User: My target is a SWIM-type domain-containing protein from Gammaproteobacteria: MDNDAFRSTYRAVNERFCPYEKSILTNSCGCALARKFCIAEREGVQCSDEAAQTTCLHLLDLLRQQARFALKSTDTQSALPHAKAMRVQVGGLRGIRAALAPEQPVPSHVDDIRATILAAIEAFGSLEQLPFQLVMQQIAAYQGRKRIRRGGK

My starting binder is a nanobody, numbered sequentially rather than by an antibody scheme: QVQLQESGGGLVQAGGSLRLSCATSTHLDDLFVMAWFRQAPGKEREFVAVLIWNYDKTDYANSVKNRFTISRDNAKNTVYLQMNSLKPEDTAVYYCAAEELPILDYKPKYFDNWGQGTQVTVSS

In silico complex, binder last:
Amino acid sequence: MDNDAFRSTYRAVNERFCPYEKSILTNSCGCALARKFCIAEREGVQCSDEAAQTTCLHLLDLLRQQARFALKSTDTQSALPHAKAMRVQVGGLRGIRAALAPEQPVPSHVDDIRATILAAIEAFGSLEQLPFQLVMQQIAAYQGRKRIRRGGK
Amino acid sequence: QVQLQESGGGLVQAGGSLRLSCATSTHLDDLFVMAWFRQAPGKEREFVAVLIWNYDKTDYANSVKNRFTISRDNAKNTVYLQMNSLKPEDTAVYYCAAEELPILDYKPKYFDNWGQGTQVTVSS
Repeated sequence: MDNDAFRSTYRAVNERFCPYEKSILTNSCGCALARKFCIAEREGVQCSDEAAQTTCLHLLDLLRQQARFALKSTDTQSALPHAKAMRVQVGGLRGIRAALAPEQPVPSHVDDIRATILAAIEAFGSLEQLPFQLVMQQIAAYQGRKRIRRGGK
Repeated sequence: QVQLQESGGGLVQAGGSLRLSCATSTHLDDLFVMAWFRQAPGKEREFVAVLIWNYDKTDYANSVKNRFTISRDNAKNTVYLQMNSLKPEDTAVYYCAAEELPILDYKPKYFDNWGQGTQVTVSS
């Protein structure tokens, strides 16, 4: 596929991108509103609802602000390129699930991002009122999955 | 973390052109967004141009629209800023910035990775 044709097609179908695209494509979480697509062997995830997309972006902004100090203290020079994004996204969702059900084991896979966010808003009143200390504990504890390798070395 | 290195700055007469480069230490497809900011003496760092990687979406500050173009070369892990029809008010230190997480808008506070900057001076 010609690069210009690919870019035009991708832009047309992905104006409402899923902010959790990388986490969904690596099977670390799922979302009832996610719509997966593939263009010329490249995968993407679209959000089926504009208000939900905005809520996800707002959550990620809050998590990034809280995580900035925690991640800065861990020496950024040794981090893999995906470590921050996956840590904040998946670790953040795991932290929210832990806050919603503190007596239950923290799930390694978050089945439905939308349901998790809605439950958090209901339980805490707003995303700004999340128990960020608990959420940051899960972000800091997040262990990224190793990349799948071909042929090992 | 992602390391960014700007180059291509210099002194140019009004009406001239420059191309800035921002080389990254990682593949561009590992980033959500790359942007150019600039800071004139005594002013706050302001947005200039942005490129969202997976969507090939670009946007520009009104003051540079139709004069500046952001682009990329994935093979070289490099983003460019072509600056045409330069004016004295474009004089600033230009910074490349990158972010791995999706962001709400293009304010400096949303970017965790920055280059050291390159000086662009436009003489009248």

Where is the site?

Reply: It is mostly helical. The target offers nonpolar and aromatic surface at Y10, L57, L60, A85, V88 and loop residues F17 and P19, alongside basic R7, R11, R64, R68 and K84. Every structure and binding outcome here is computed, not measured. Each step is compared with the reference, the best design so far.

User: With D56→T, would the binder hold the target more firmly?

Reply: No, the predicted hold is about as firm as before, so the reference stays. In CDR2, D56 rests against target R7 and makes a backbone hydrogen bond with R11. Threonine meets target Y10 instead, while binder Y55 loses Y10 and F17, and binder L104 loses D61. The contacts don't explain why these losses are tolerated.

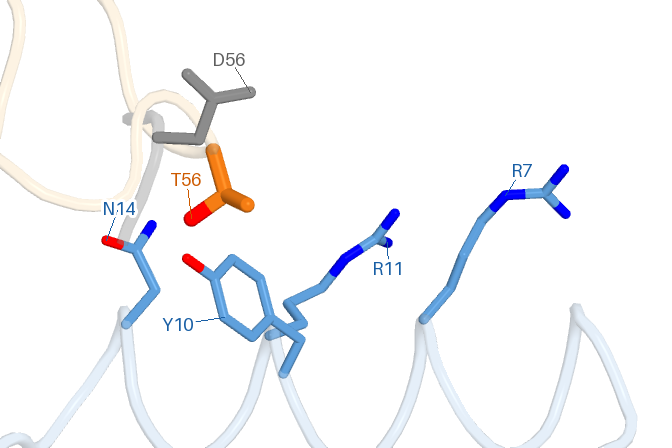
D56→T, with the old side chain gray, the new one orange, and target R7, Y10, R11 and N14 blue. Only one of the repeated predictions is pictured each time, with dashes for its possible hydrogen bonds; the discussion ignores those that don't recur across predictions.

User: Does the F32→D variant bind less or more avidly?

Reply: Far less avidly, by prediction. F32 in CDR1 lies against target F17, and with aspartate the binder cannot be reliably placed. A small, charged group is probably a poor partner for that aromatic ring.

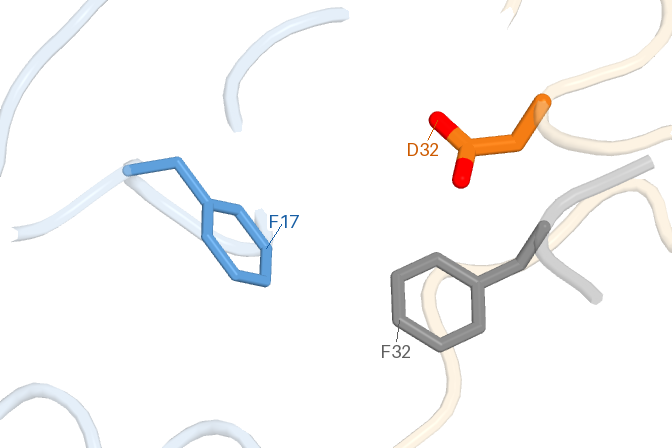
F32→D beside target F17.

User: Is L101→Q a gain-of-affinity substitution?

Reply: No, predicted affinity falls sharply. L101 in CDR3 nestles among target R64, A85, V88 and Q89. Glutamine yields no trustworthy complex, perhaps because its amide would shed water to face nonpolar A85 and V88.

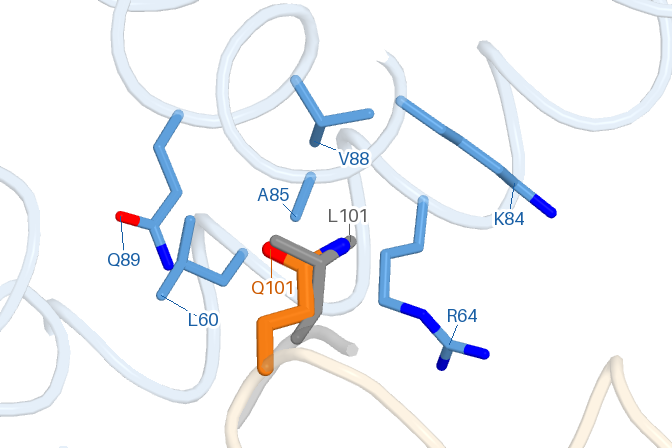
L101→Q among target R64, A85, V88 and Q89.

User: Report the expected outcome of T26→G/P102→N.

Reply: Likely severely impaired, with no dependable binding geometry. T26 in CDR1 has no steady target contact, whereas P102 in CDR3 fits against target F17, P19 and L60. Losing that nonpolar fit is the likelier cause, but this step cannot separate the substitutions.

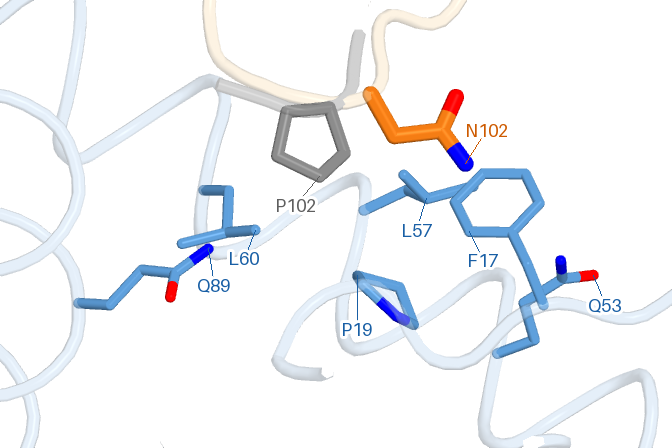
P102→N laid onto the earlier design's pose, near target F17, P19 and L60.

User: Were the binder to carry L104→S, how would it fare?

Reply: Likely worse than the reference. L104 in CDR3 leans on target L57 and D61; serine only grazes L57. Binder K109, Y110 and D112 gain polar interactions with target R64, while binder D30 loses its hydrogen bond to H82. The gains apparently fail to offset the lost packing and bond.

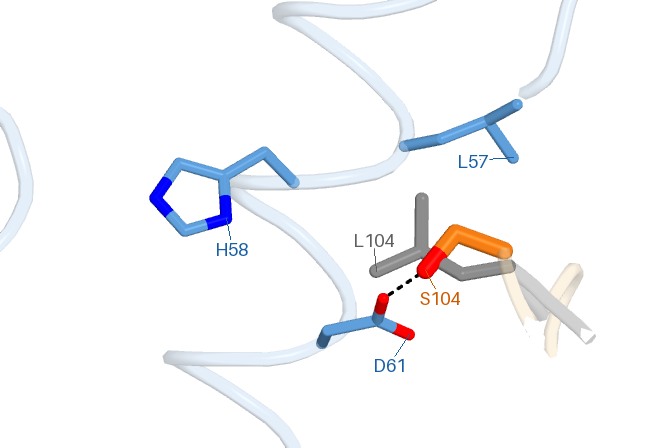
L104→S beside target L57, H58 and D61.

User: I only have budget for variants that improve binding. Does Y110→T qualify?

Reply: It qualifies; predicted binding goes up, and this becomes the reference. Y110 in CDR3 sits against target D61, while the smaller threonine just brushes D61, R64 and R68. Binder D29 gains a hydrogen bond to target N3 and binder E99 settles against R64, though binder L104 loses D61. Removing bulk may let neighboring residues seat better.

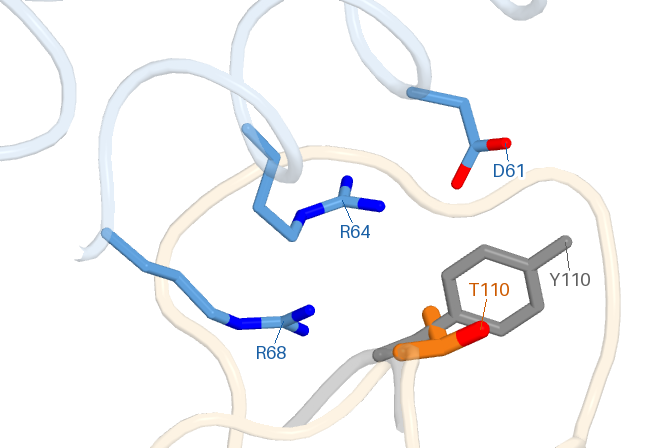
Y110→T near target D61, R64 and R68.

User: Would L101→E give a firmer hold?

Reply: No, the predicted hold is far weaker. Leucine's fit against target R64, A85, V88 and Q89 gives way to an uncertain placement. Although target R64 and K84 are nearby, burying a carboxylate probably costs more than their attraction repays.

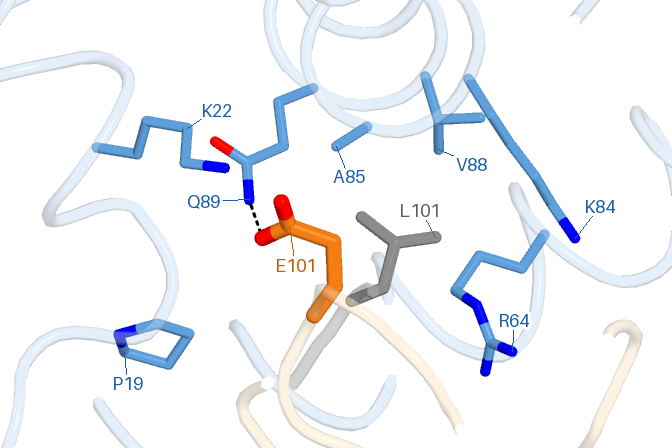
L101→E among target R64, K84, A85, V88 and Q89.

User: Is D30→G/P102→L less or more avid than the reference?

Reply: Much less avid in the prediction, which settles on no convincing arrangement. D30 in CDR1 normally touches target P81 and H82, and binder P102 meets F17, P19 and L60. Leucine is still nonpolar, so proline's compact, rigid ring may matter, but glycine could also loosen CDR1.

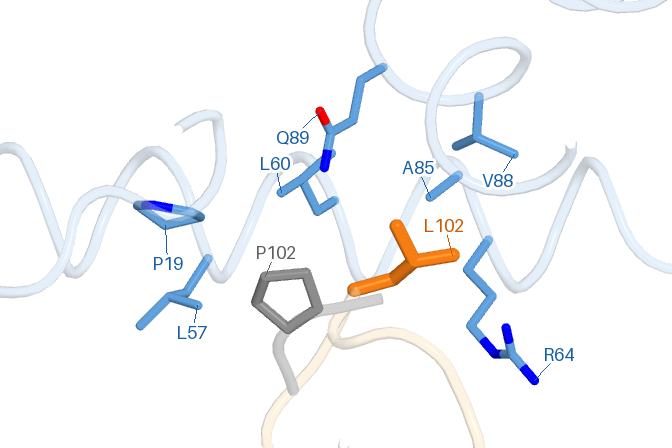
P102→L near target P19, L57 and L60.

User: Does W53→L/I103→V bring a gain in affinity?

Reply: Yes, predicted affinity improves, and both join Y110→T in the reference. W53 in CDR2 makes a backbone hydrogen bond with target R7, which leucine only skims. In CDR3, I103 lightly touches target L57 and R64, and valine keeps just the L57 touch. Binder D56 gains a salt bridge with R7, while binder D29 loses its bond to N3. The bridge may explain the gain, though neither substitution can be credited alone.

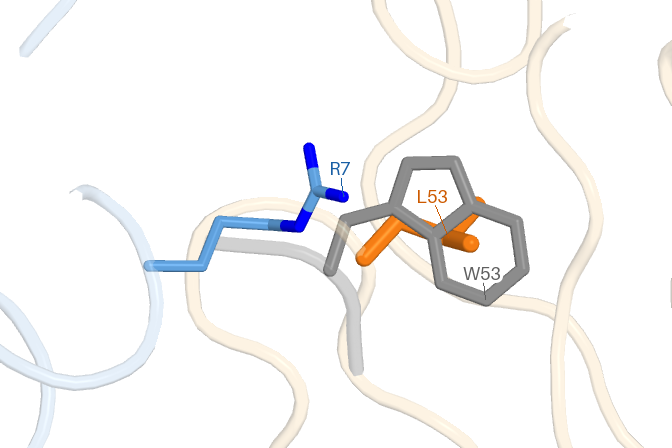
W53→L beside target R7.

User: What is the expected outcome of L101→Y?

Reply: Likely greatly impaired, with no reliable model of the complex. Tyrosine offers plenty of nonpolar surface, but its rigid ring and hydroxyl may not suit the space leucine fills between target R64, A85, V88 and Q89.

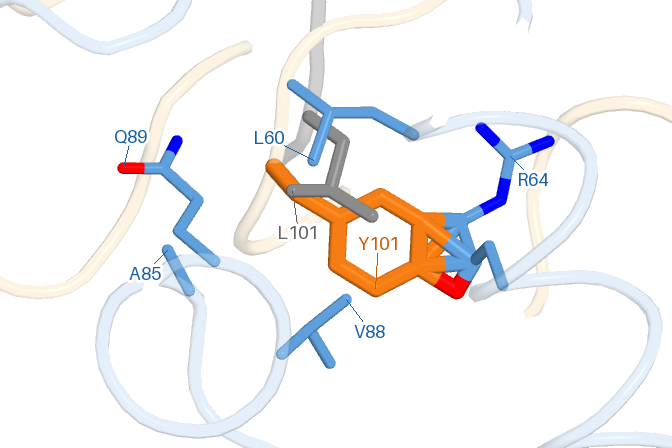
L101→Y among target L60, R64, A85, V88 and Q89.

User: How would a binder carrying D29→S/D56→T fare?

Reply: Likely worse than the reference. D29 in CDR1 has a backbone hydrogen bond with target K22, which serine scarcely reaches. T56 hydrogen-bonds to target R7, giving up the salt bridge and the backbone bond to R11. Binder Y55 also loses its bond to R11, and binder P102 and L104 lose L60 and L57, respectively. D56→T may cost more now that there is a bridge to break, though D29→S could contribute.

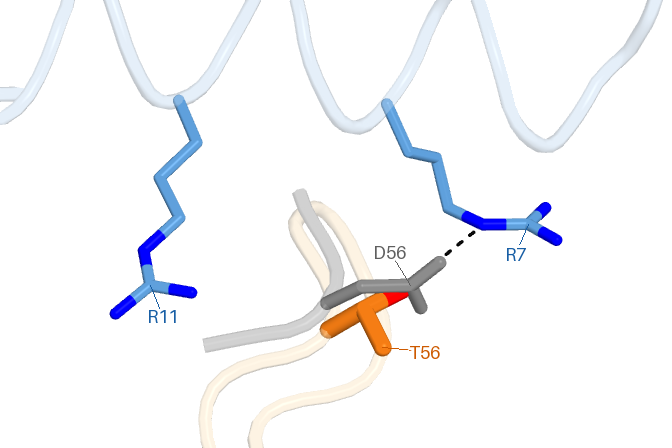
D56→T beside target R7 and R11.

User: Does L101→P/D112→E earn a place in my budget?

Reply: It doesn't; predicted binding drops steeply, and the binder's position is unresolved. L101 normally fills its hollow beside target A85 and V88, while D112 in CDR3 touches target R64 and forms salt bridges with R68 and K84. Proline restricts the backbone and glutamate moves the charge outward; either could disrupt the loop's fit.

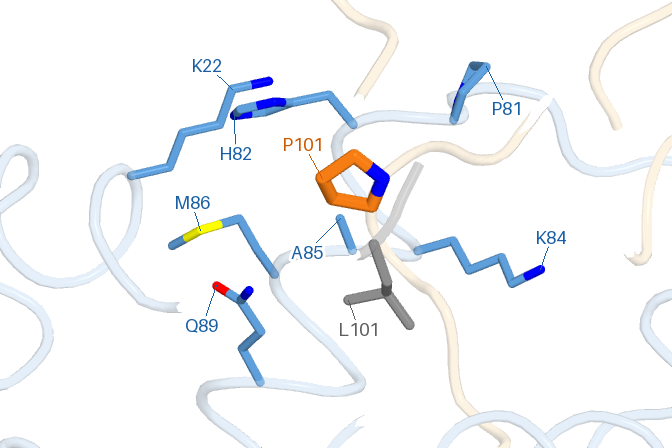
L101→P laid onto the earlier design's pose, near target K84, A85 and Q89.

User: With L101→D, would the binder grip more firmly?

Reply: No, far less firmly, according to the prediction. No credible arrangement replaces leucine's contacts with target R64, A85, V88 and Q89. Aspartate branches like leucine, which suggests that a similar shape is insufficient without nonpolar character.

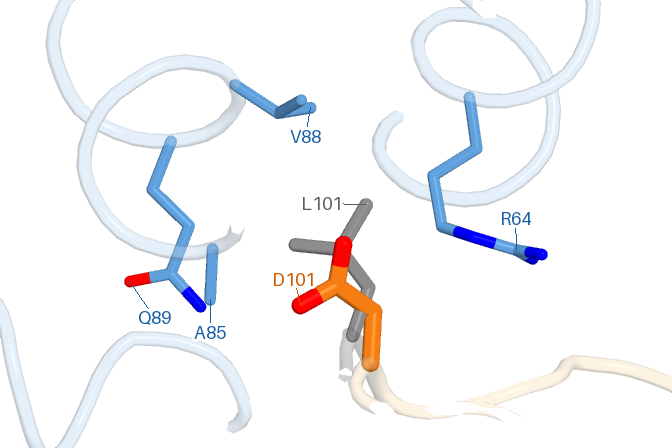
L101→D among target R64, A85, V88 and Q89.

User: Does Y55→R/E100→N bind less or more avidly?

Reply: It is predicted to bind far less avidly, with no clear docking position. Y55 in CDR2 lies against target Y10, R11 and F17, with a backbone hydrogen bond to R11, and E100 in CDR3 touches target K84. Both substitutions make the binder more positive near basic target residues, a plausible penalty, but their shares are unknown.

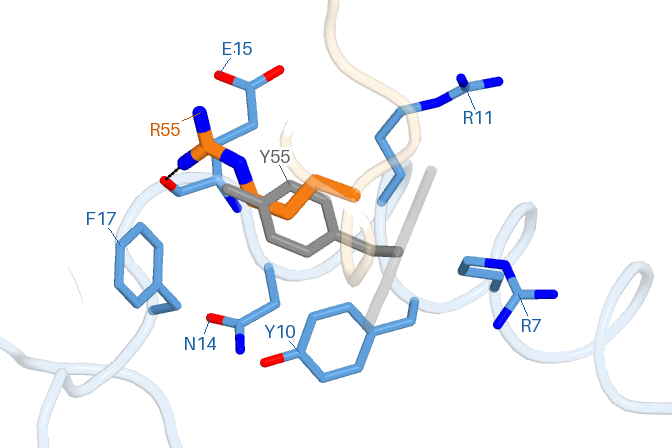
Y55→R near target R7, Y10, R11 and F17.

User: Is Y55→E an affinity-raising substitution?

Reply: No, it reduces predicted affinity. Glutamate still lies along target Y10 and R11 but loses tyrosine's contact with F17 and the backbone bond to R11. Aromatic packing seems more useful here than a complementary charge.

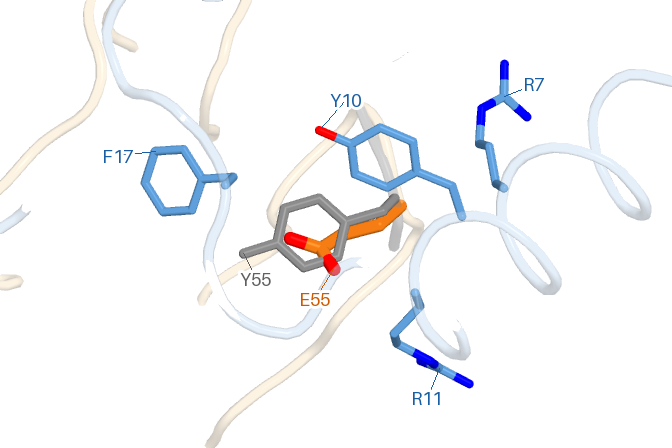
Y55→E beside target R7, Y10, R11 and F17.

User: Give the expected outcome of D56→V.

Reply: Likely impaired relative to the reference. Valine stays against target R7 but loses the salt bridge and the backbone bond to R11. Binder Y55 also loses its R11 bond and binder E100 leaves K84, although binder D30 gains contact with H82. This supports a role for aspartate's charge once the bridge exists.

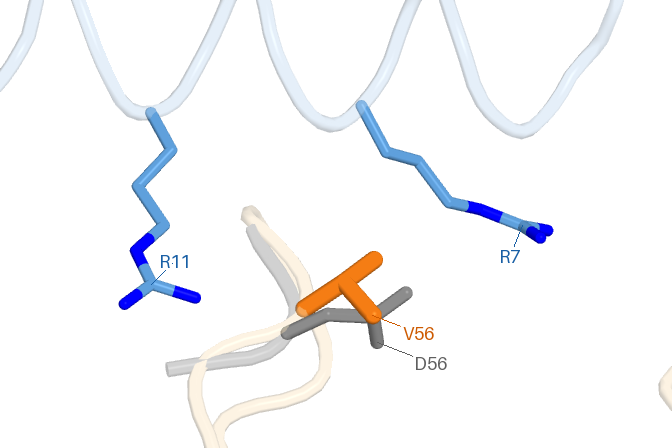
D56→V beside target R7 and R11.

User: Which design comes out best overall?

Reply: The one carrying W53→L/I103→V/Y110→T: QVQLQESGGGLVQAGGSLRLSCATSTHLDDLFVMAWFRQAPGKEREFVAVLILNYDKTDYANSVKNRFTISRDNAKNTVYLQMNSLKPEDTAVYYCAAEELPVLDYKPKTFDNWGQGTQVTVSS

It is predicted to bind far better than the start, with a confidently modeled interface.

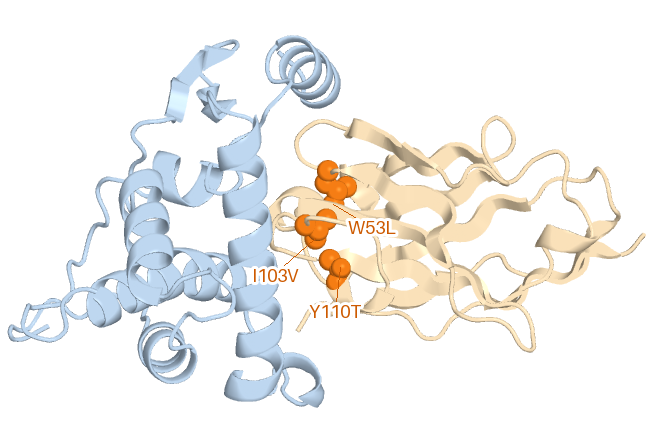
The final complex, with the target pale blue, the binder pale orange, and side chains differing from the start as orange spheres.

User: What does this target want from a binder?

Reply: The predictions favor a closely fitted nonpolar center: binder L101 against target A85 and V88, and aromatic F32 and Y55 around target F17, supported by binder L104 on L57. Compact binder P102 also appears valuable, though it is only changed in paired substitutions.

Around that center, they favor acidic binder residues facing basic target ones: D56 with R7 and, on less direct evidence, D112 with R68 and K84. Smaller side chains are favored at binder position 110, and at 53 and 103 taken together. They argue against polar, charged or bulkier replacements for L101, acids in place of F32 or Y55, and shortening L104 to serine.